# Editing a minibinder against a bacterial CBS domain protein

The target was a bacterial CBS domain-containing protein, possibly one domain of a longer chain. Its site consisted of a short strand, the neighbouring loops and part of a helix.

Target sequence: MPDSIIRSVLREVEPLGADELIGTAARTVIEAGLPALPAVDADGTFAGIFGEREFMAALFPAYMGELGSAAMVRRSIDDAIERRESCRSEPIRKYLTTDHVLVTDEYSDTQLAEIFLHHRVLVVPIATAGRVHAVVTRGDFYAALVDRLDSAGGGGARDD

Starting minibinder, 64 residues: GYAFSFRLKGKRINIEIPPDFHSVADLEKFEENFREQIKEQLPDEKDQEEALERVKKYFRKNFQ

In silico complex, binder last:
Amino acid sequence: MPDSIIRSVLREVEPLGADELIGTAARTVIEAGLPALPAVDADGTFAGIFGEREFMAALFPAYMGELGSAAMVRRSIDDAIERRESCRSEPIRKYLTTDHVLVTDEYSDTQLAEIFLHHRVLVVPIATAGRVHAVVTRGDFYAALVDRLDSAGGGGARDD
Amino acid sequence: GYAFSFRLKGKRINIEIPPDFHSVADLEKFEENFREQIKEQLPDEKDQEEALERVKKYFRKNFQ
């Protein structure tokens, strides 16, 4: 019987602190090679998700106008960035996606597949005993599914 | 299992998602299950209704 998909794609991570600065947190996400990382409060509890989408929302907040407005069409992206350069020194806390799915304790590959099939999420935080310690990305889970499908093809298929 | 996690009035609420929840149409079918879980975590009825609306809003937006 093949190992679970989750064991092959699970990424152990150090969660971000919800009070970390955007500049540091954004770099950490990039260096991790992930679309997002979980963030925790000072007591270690899940606080939310910070990644590509959350960074974009911090850089282009709604109160400064919408991207694609007539005024924004006439401005360069560099102008928009300059208006928000100070955001790198803001804590990530208010830019977290706080409402999110979380896998806790024991779960199955089919439960994870249901999450990615039905929820519009790029990463799923994994918690054990209330502590977030890992993620599974949609991209990695997809790649593993493709590999399993390829292995099930033709002459190599096994009925498990 | 898996849960939908959110914050309401400074408290983190976790709602276990039933394994037979498969579509947004199931929100009505499982509303009482969600209410029972919410009541265990929030005593105030106004907060309970707000939490339930938060669950429905999330799934309508993010669950396909």

Every structure and binding outcome here was predicted by computation, and none was measured.

In the starting model, the binder's first strand paired with the target strand running from His100 to Val103, through backbone hydrogen bonds from binder Ala3 and Ser5. Binder Phe4, Phe6 and Arg54 gathered around target Asp99, while binder Tyr2, Tyr58, Phe59 and Phe63 met target His119. Each variant was built on the best design so far, the incumbent, and compared with it.

## Alanine 3 to phenylalanine, phenylalanine 6 to lysine

With alanine 3 changed to phenylalanine and phenylalanine 6 to lysine, affinity was predicted to decrease. Both sat in the binder's first strand, where Ala3 had bonded backbone to backbone with target Leu102 and Phe6 had rested against target Asp99. The variant could not be placed reliably on the target and was dropped. Added bulk at position 3 or the missing ring at 6 could have been responsible.

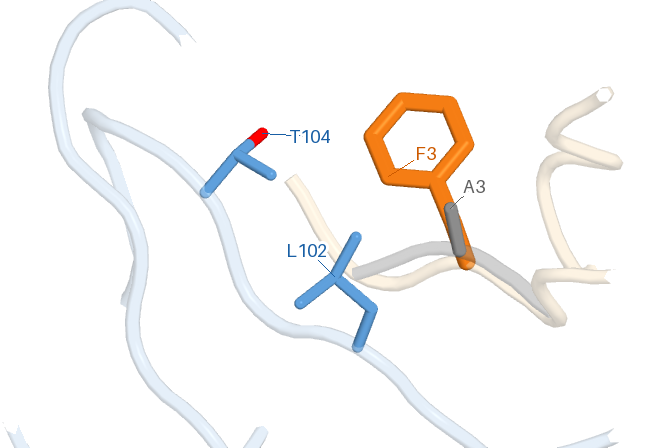
Alanine 3 to phenylalanine near target Leu102 and Thr104, with the old side chain gray, the new one orange and target residues blue. Only one of the repeated predictions is pictured each time, with dashes for its possible hydrogen bonds; the discussion ignores those that don't recur across predictions.

## Phenylalanine 4 to arginine, phenylalanine 63 to methionine

Predicted affinity after changing phenylalanine 4 to arginine and phenylalanine 63 to methionine was sharply reduced. Binder Phe4 had lain against target Asp99 and His100, and Phe63, in the binder's tail, against target His118 and His119. No dependable complex emerged. Replacing two flat rings with flexible chains probably cost packing, and offering a positive charge to the aspartate did not rescue the pair.

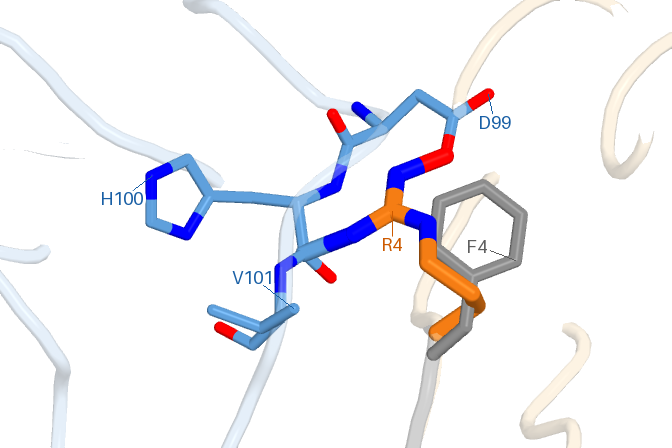
Phenylalanine 4 to arginine, beside target Asp99, His100 and Val101.

## Tyrosine 2 to phenylalanine, phenylalanine 4 to isoleucine, histidine 22 to phenylalanine

Set against the incumbent, the variant combining tyrosine 2 to phenylalanine, phenylalanine 4 to isoleucine and histidine 22 to phenylalanine was inferior in predicted binding. Binder Tyr2 had hydrogen-bonded to target His119, and binder His22, in a loop, to target Glu114. Phenylalanine could supply neither bond, and isoleucine removed the flat face at position 4. The binding geometry was too uncertain to tell which loss mattered.

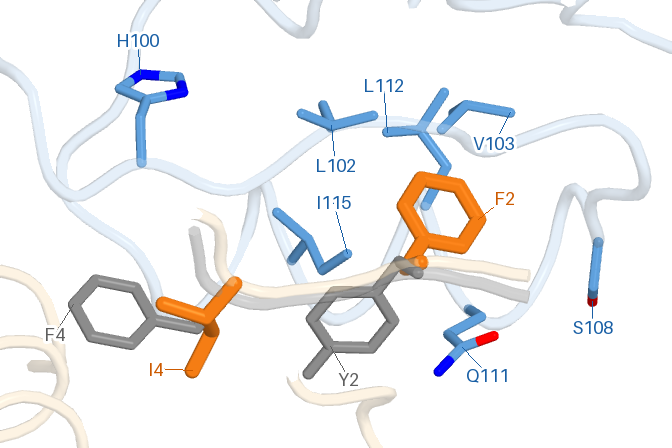
Tyrosine 2 to phenylalanine and phenylalanine 4 to isoleucine, with target residues including His100, Val103 and Ile115.

## Serine 5 to glutamate, arginine 12 to leucine

On changing serine 5 to glutamate and arginine 12 to leucine, affinity was expected to stay about the same, so the incumbent remained. Binder Glu5 kept the backbone bond to target His100 and leaned on target Leu102 instead of Phe46. Arg12, on the binder's second strand, had hydrogen-bonded to the target backbone at Phe46, Ala47 and Thr98, whereas leucine only grazed the surface. A new bond from binder Arg7 to the backbone of target Phe46 may have helped compensate.

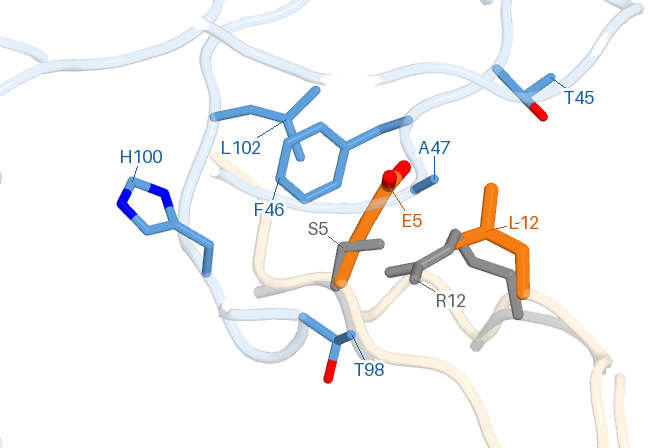
Serine 5 to glutamate and arginine 12 to leucine, with target residues including Phe46, Ala47, His100 and Leu102.

## Phenylalanine 6 to asparagine, proline 19 to leucine

After the edits phenylalanine 6 to asparagine and proline 19 to leucine, computed affinity was reduced. Binder Phe6 had contacted target Asp99, while Pro19 sat in a binder loop with no lasting target contact. The prediction settled on no clear arrangement. Lost ring packing was one plausible cause, and a loop loosened by removing proline was another.

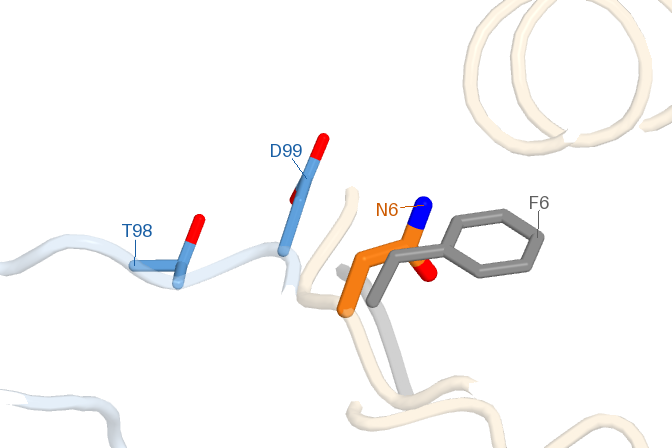
Phenylalanine 6 to asparagine, near target Thr98 and Asp99.

## Phenylalanine 4 to glutamine, tyrosine 58 to phenylalanine, lysine 61 to glutamine

Compared with the incumbent, the variant carrying phenylalanine 4 to glutamine, tyrosine 58 to phenylalanine and lysine 61 to glutamine was far inferior in modelled binding. On the binder's third helix, Tyr58 had touched target Val101 and hydrogen-bonded to target His119, while Lys61 scarcely reached target Arg120. Without a trustworthy new complex, the missing Phe4 ring and Tyr58 hydroxyl of the binder were only suspects.

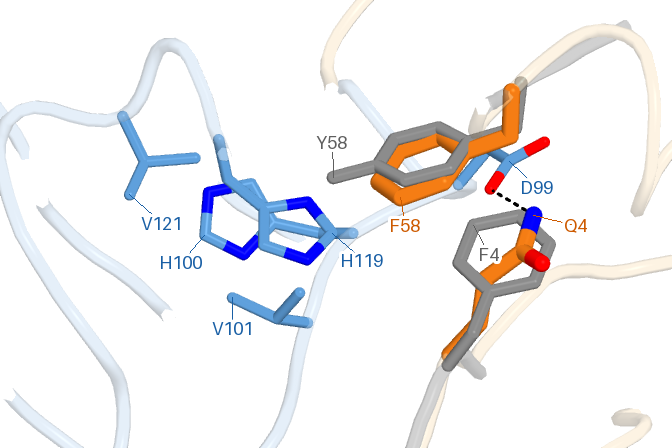
Tyrosine 58 to phenylalanine and phenylalanine 4 to glutamine, with target residues including Asp99, Val101 and His119.

## Phenylalanine 6 to tyrosine, lysine 61 to arginine

With phenylalanine 6 changed to tyrosine and lysine 61 to arginine, affinity was predicted to hold roughly steady, and neither edit was kept. Binder Tyr6 lay on target Asp99 as phenylalanine had, and binder Arg61 still only brushed target Arg120. Position 6 apparently tolerated a second aromatic residue, where the variants bearing lysine or asparagine had lost ground.

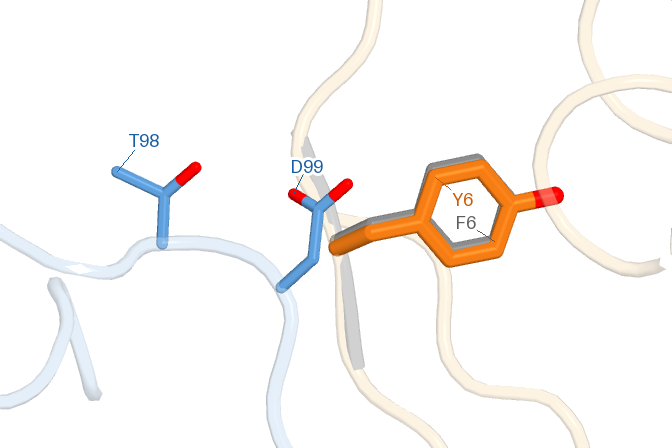
Phenylalanine 6 to tyrosine, near target Thr98 and Asp99.

## Arginine 12 to phenylalanine, tyrosine 58 to arginine

Expected affinity after changing arginine 12 to phenylalanine and tyrosine 58 to arginine was lower. Phenylalanine could not reproduce binder Arg12's hydrogen bonds to the target backbone, and binder position 58 gave up the ring that had met target Val101 and His119. The variant's placement was unresolved. Since leucine at 12 had been tolerated, suspicion leaned toward position 58, although phenylalanine might have fitted less well than leucine.

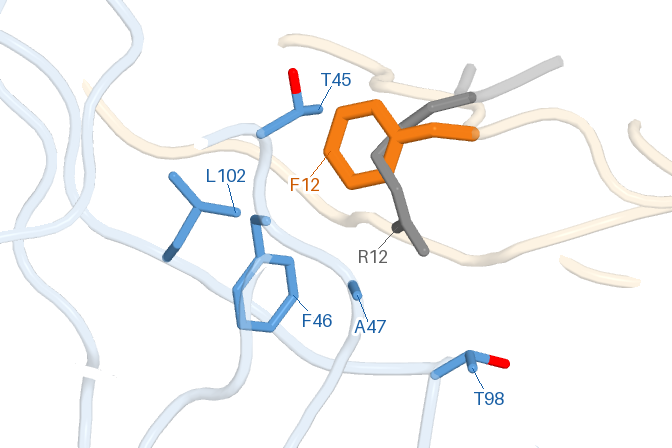
Arginine 12 to phenylalanine, with target residues including Phe46, Ala47 and Thr98.

## Alanine 3 to valine, phenylalanine 63 to tyrosine

Against the incumbent, the variant with alanine 3 to valine and phenylalanine 63 to tyrosine was superior in predicted binding, and both edits were carried forward. Binder Val3 kept the backbone bond to target Leu102 and added contact with target Thr104. Binder Tyr63 stayed on target His118 and His119 and gained a hydrogen bond to target Glu114. Meanwhile, binder Tyr58 left target His119 and met Asp99. Valine's preference for strands, the new hydroxyl, or both could explain the gain.

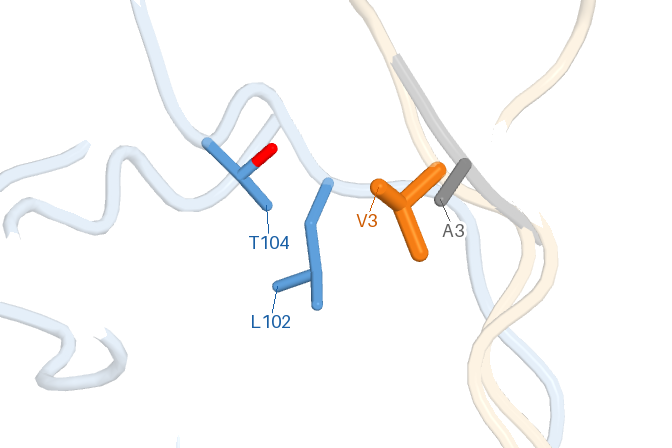
Alanine 3 to valine, beside target Leu102 and Thr104.

## Phenylalanine 21 to serine, arginine 54 to glutamate

On changing phenylalanine 21 to serine and arginine 54 to glutamate, affinity was expected to fall. Phe21, in a binder loop, had only skimmed target Glu114, but Arg54, on the binder's third helix, had formed a salt bridge with target Asp99. No reliable bound structure resulted. Turning that attraction into repulsion was the likeliest cause, though losing the phenylalanine might also have unsettled the binder.

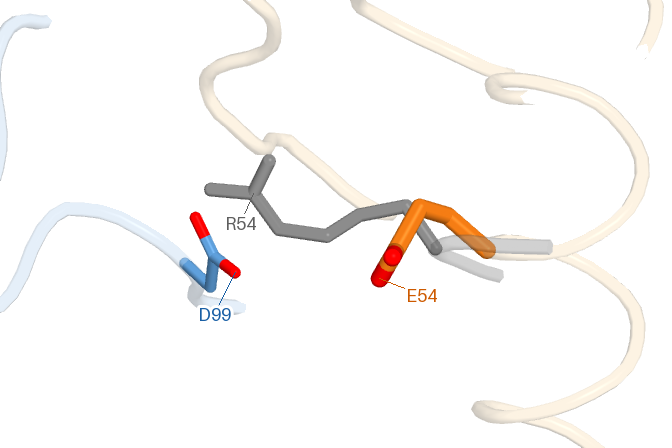
Arginine 54 to glutamate, near target Asp99.

## Glutamate 36 to leucine, arginine 54 to histidine

Predicted affinity after changing glutamate 36 to leucine and arginine 54 to histidine was improved, and this variant became the incumbent. Binder His54 replaced the salt bridge to target Asp99 with a hydrogen bond, suggesting that a compact donor was enough for that carboxylate. Position 36, on the binder's second helix, had no persistent target contact before or after, but leucine could have contributed through the fold.

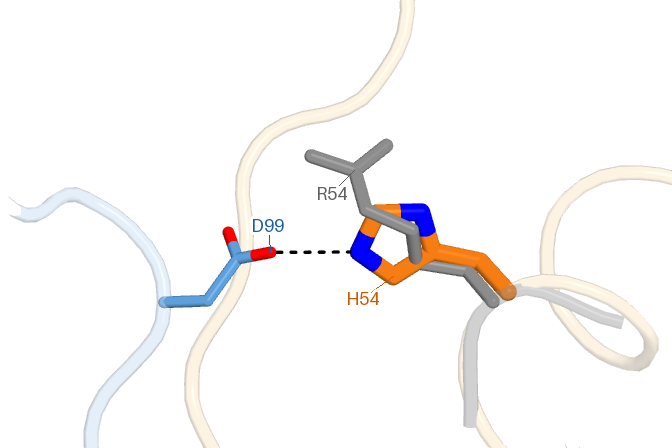
Arginine 54 to histidine, near target Asp99.

## Glutamate 32 to asparagine, glutamate 53 to lysine

The variant with glutamate 32 to asparagine and glutamate 53 to lysine was essentially indistinguishable from the incumbent in computed binding, and was not adopted. Both positions lay on binder helices, and neither engaged the target steadily in either form. Binder Val3 picked up contact with target Leu102, to no evident benefit.

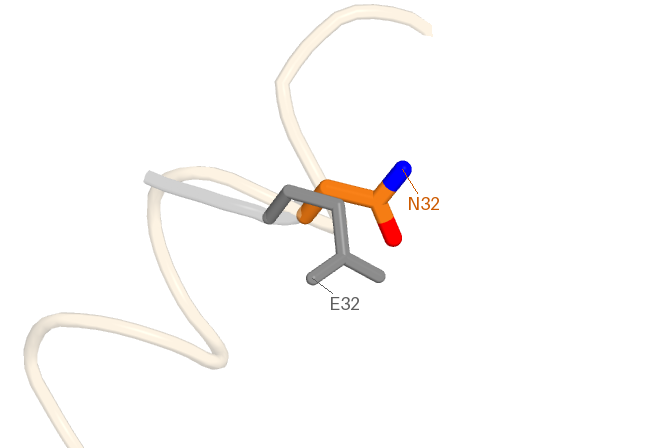
Glutamate 32 to asparagine, with no target residue close enough to draw.

## Phenylalanine 4 to tyrosine, tyrosine 63 to glutamate

With phenylalanine 4 changed to tyrosine and tyrosine 63 to glutamate, affinity was predicted to drop steeply. Binder Tyr4 still met target Asp99, trading target Val101 for His100. Binder Glu63, however, lost the contacts with target Glu114, His118 and His119, and its neighbour Gln64 lost a backbone bond to target His118. An acid near target Glu114, with no ring to cover the histidines, probably released the tail, though a cost at position 4 could not be excluded.

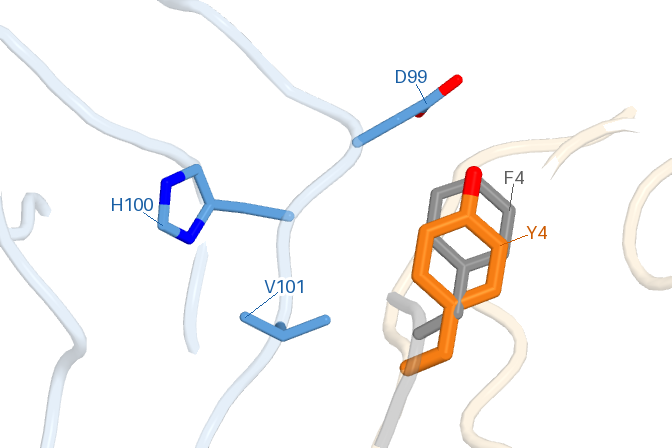
Phenylalanine 4 to tyrosine, beside target Asp99, His100 and Val101.

## Asparagine 33 to tyrosine, aspartate 47 to glutamate, lysine 61 to arginine

After the edits asparagine 33 to tyrosine, aspartate 47 to glutamate and lysine 61 to arginine, modelled affinity was improved, and all three passed into the incumbent. None of these binder helix positions held a steady target contact before or after. Binder Val3 gained packing against target Leu102, but that had happened earlier without benefit, so the contacts did not explain the result.

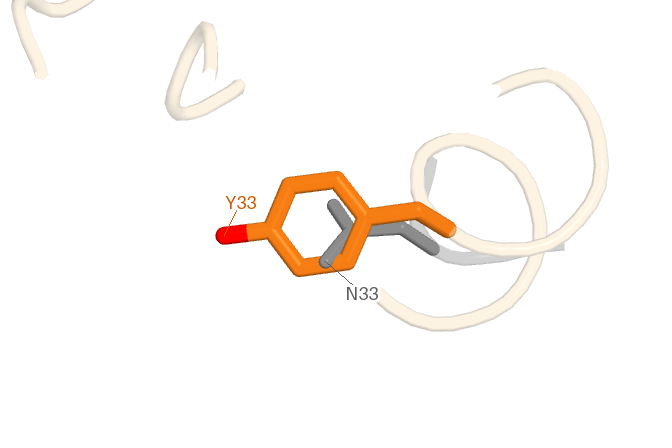
Asparagine 33 to tyrosine, with no target residue near enough to show.

## Valine 3 to glutamate, tyrosine 33 to aspartate

Set beside the incumbent, the variant with valine 3 to glutamate and tyrosine 33 to aspartate was inferior in predicted binding. Binder Glu3 retained the backbone bond to target Leu102, but its side chain left that leucine for target Thr104. Binder position 33 stayed out of the interface. Glutamate may have suited the hydrophobic neighbour less well, or aspartate, a poor helix former, may have weakened the binder's second helix.

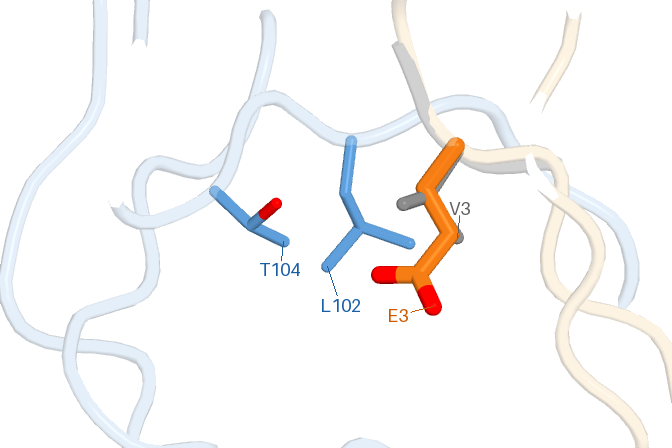
Valine 3 to glutamate, beside target Leu102 and Thr104.

## Tyrosine 2 to arginine, arginine 7 to lysine, arginine 12 to glutamine

On changing tyrosine 2 to arginine, arginine 7 to lysine and arginine 12 to glutamine, affinity was expected to decrease greatly. Binder Arg2 formed a salt bridge with target Glu114 but abandoned target Val101 and His119. Binder Lys7, like the arginine before it, sat near the positive target Arg93, and binder Gln12 kept only the bond to the backbone of target Thr98. Binder Phe59 and Gln64 also lost contacts with target His119 and His118, respectively. The new salt bridge apparently could not repay such widespread losses.

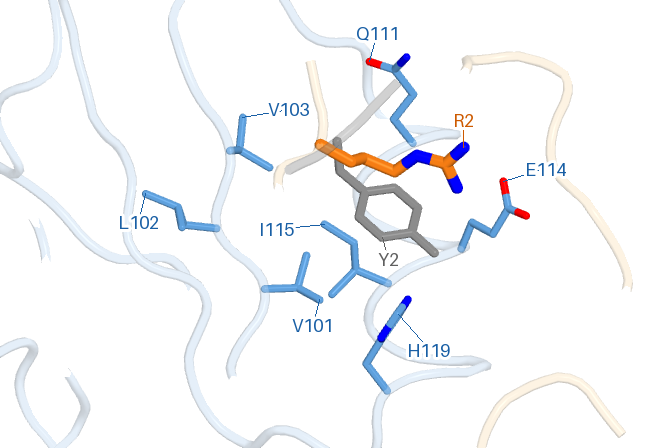
Tyrosine 2 to arginine, with target residues including Val101, Glu114, Ile115 and His119.

## Tyrosine 2 to phenylalanine, glutamine 64 to asparagine

Computed affinity after changing tyrosine 2 to phenylalanine and glutamine 64 to asparagine was reduced. Binder Phe2 nestled among target Val101, Val103, Tyr107, Gln111, Leu112 and Ile115, but lacked the hydrogen bond to target His119. Binder Asn64 lost both the backbone bond to target His118 and the contact with target Arg120. Broader packing seemingly did not make up for the lost attachments, although the two edits could not be separated.

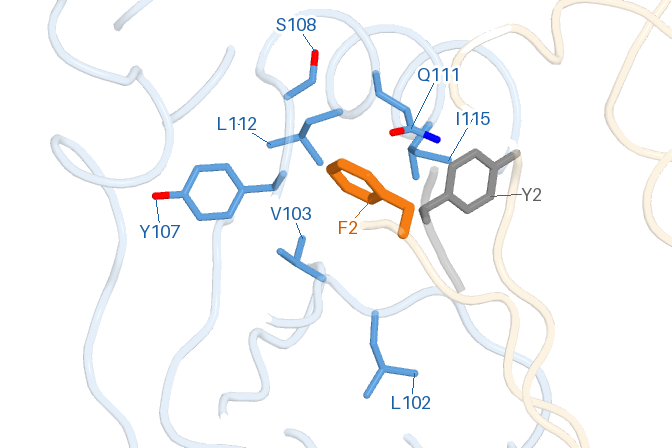
Tyrosine 2 to phenylalanine, with target residues including Val103, Tyr107, Leu112 and Ile115.

## The final design and what the target favored

The best design overall was the incumbent formed by asparagine 33 to tyrosine, aspartate 47 to glutamate and lysine 61 to arginine. It had inherited alanine 3 to valine, phenylalanine 63 to tyrosine, glutamate 36 to leucine and arginine 54 to histidine. Its predicted binding was far better than that of the start, and its interface was modelled with confidence.

Final sequence: GYVFSFRLKGKRINIEIPPDFHSVADLEKFEEYFRLQIKEQLPDEKEQEEALEHVKKYFRRNYQ

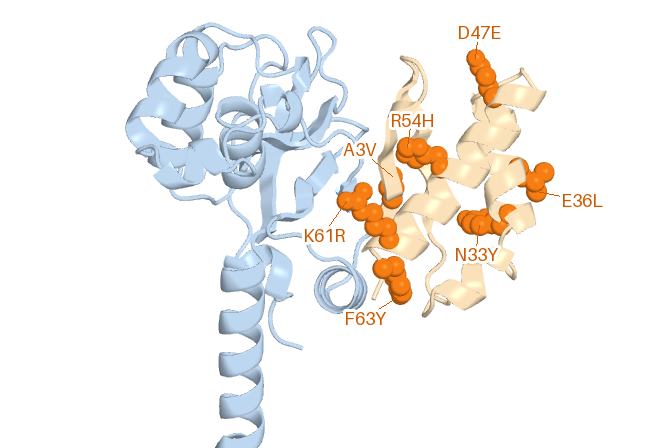
The whole final complex, with the target pale blue, the binder pale orange and side chains that differ from the start as orange spheres.

Because edits always came in groups, the preferences of single positions remained inferences. The predictions favored a binder strand paired with the target backbone at His100 and Leu102, with a compact hydrophobic residue such as valine at binder position 3. Around target Asp99, they favored phenylalanine at binder position 4, phenylalanine or tyrosine at 6, tyrosine at 58 and a hydrogen-bond donor such as histidine at 54.

At target His118 and His119, the favored binder offered Tyr2 with its hydroxyl, aromatic rings at 59 and 63, and a backbone bond from Gln64. The bond from binder Tyr63 to target Glu114 was absent from the final model, leaving ring packing as the more consistent feature there. Binder Arg12 gripped the target backbone, though it was replaceable in one setting, and helix positions outside the interface also seemed worth varying.

The predictions disfavored variants that replaced binder Tyr2, Phe4 or Tyr58, removed the ring at 6 or 63, put phenylalanine at 3, or placed glutamate at 3, 54 or 63. Overall, they favored strand pairing flanked by aromatic packing and well-placed hydrogen bonds.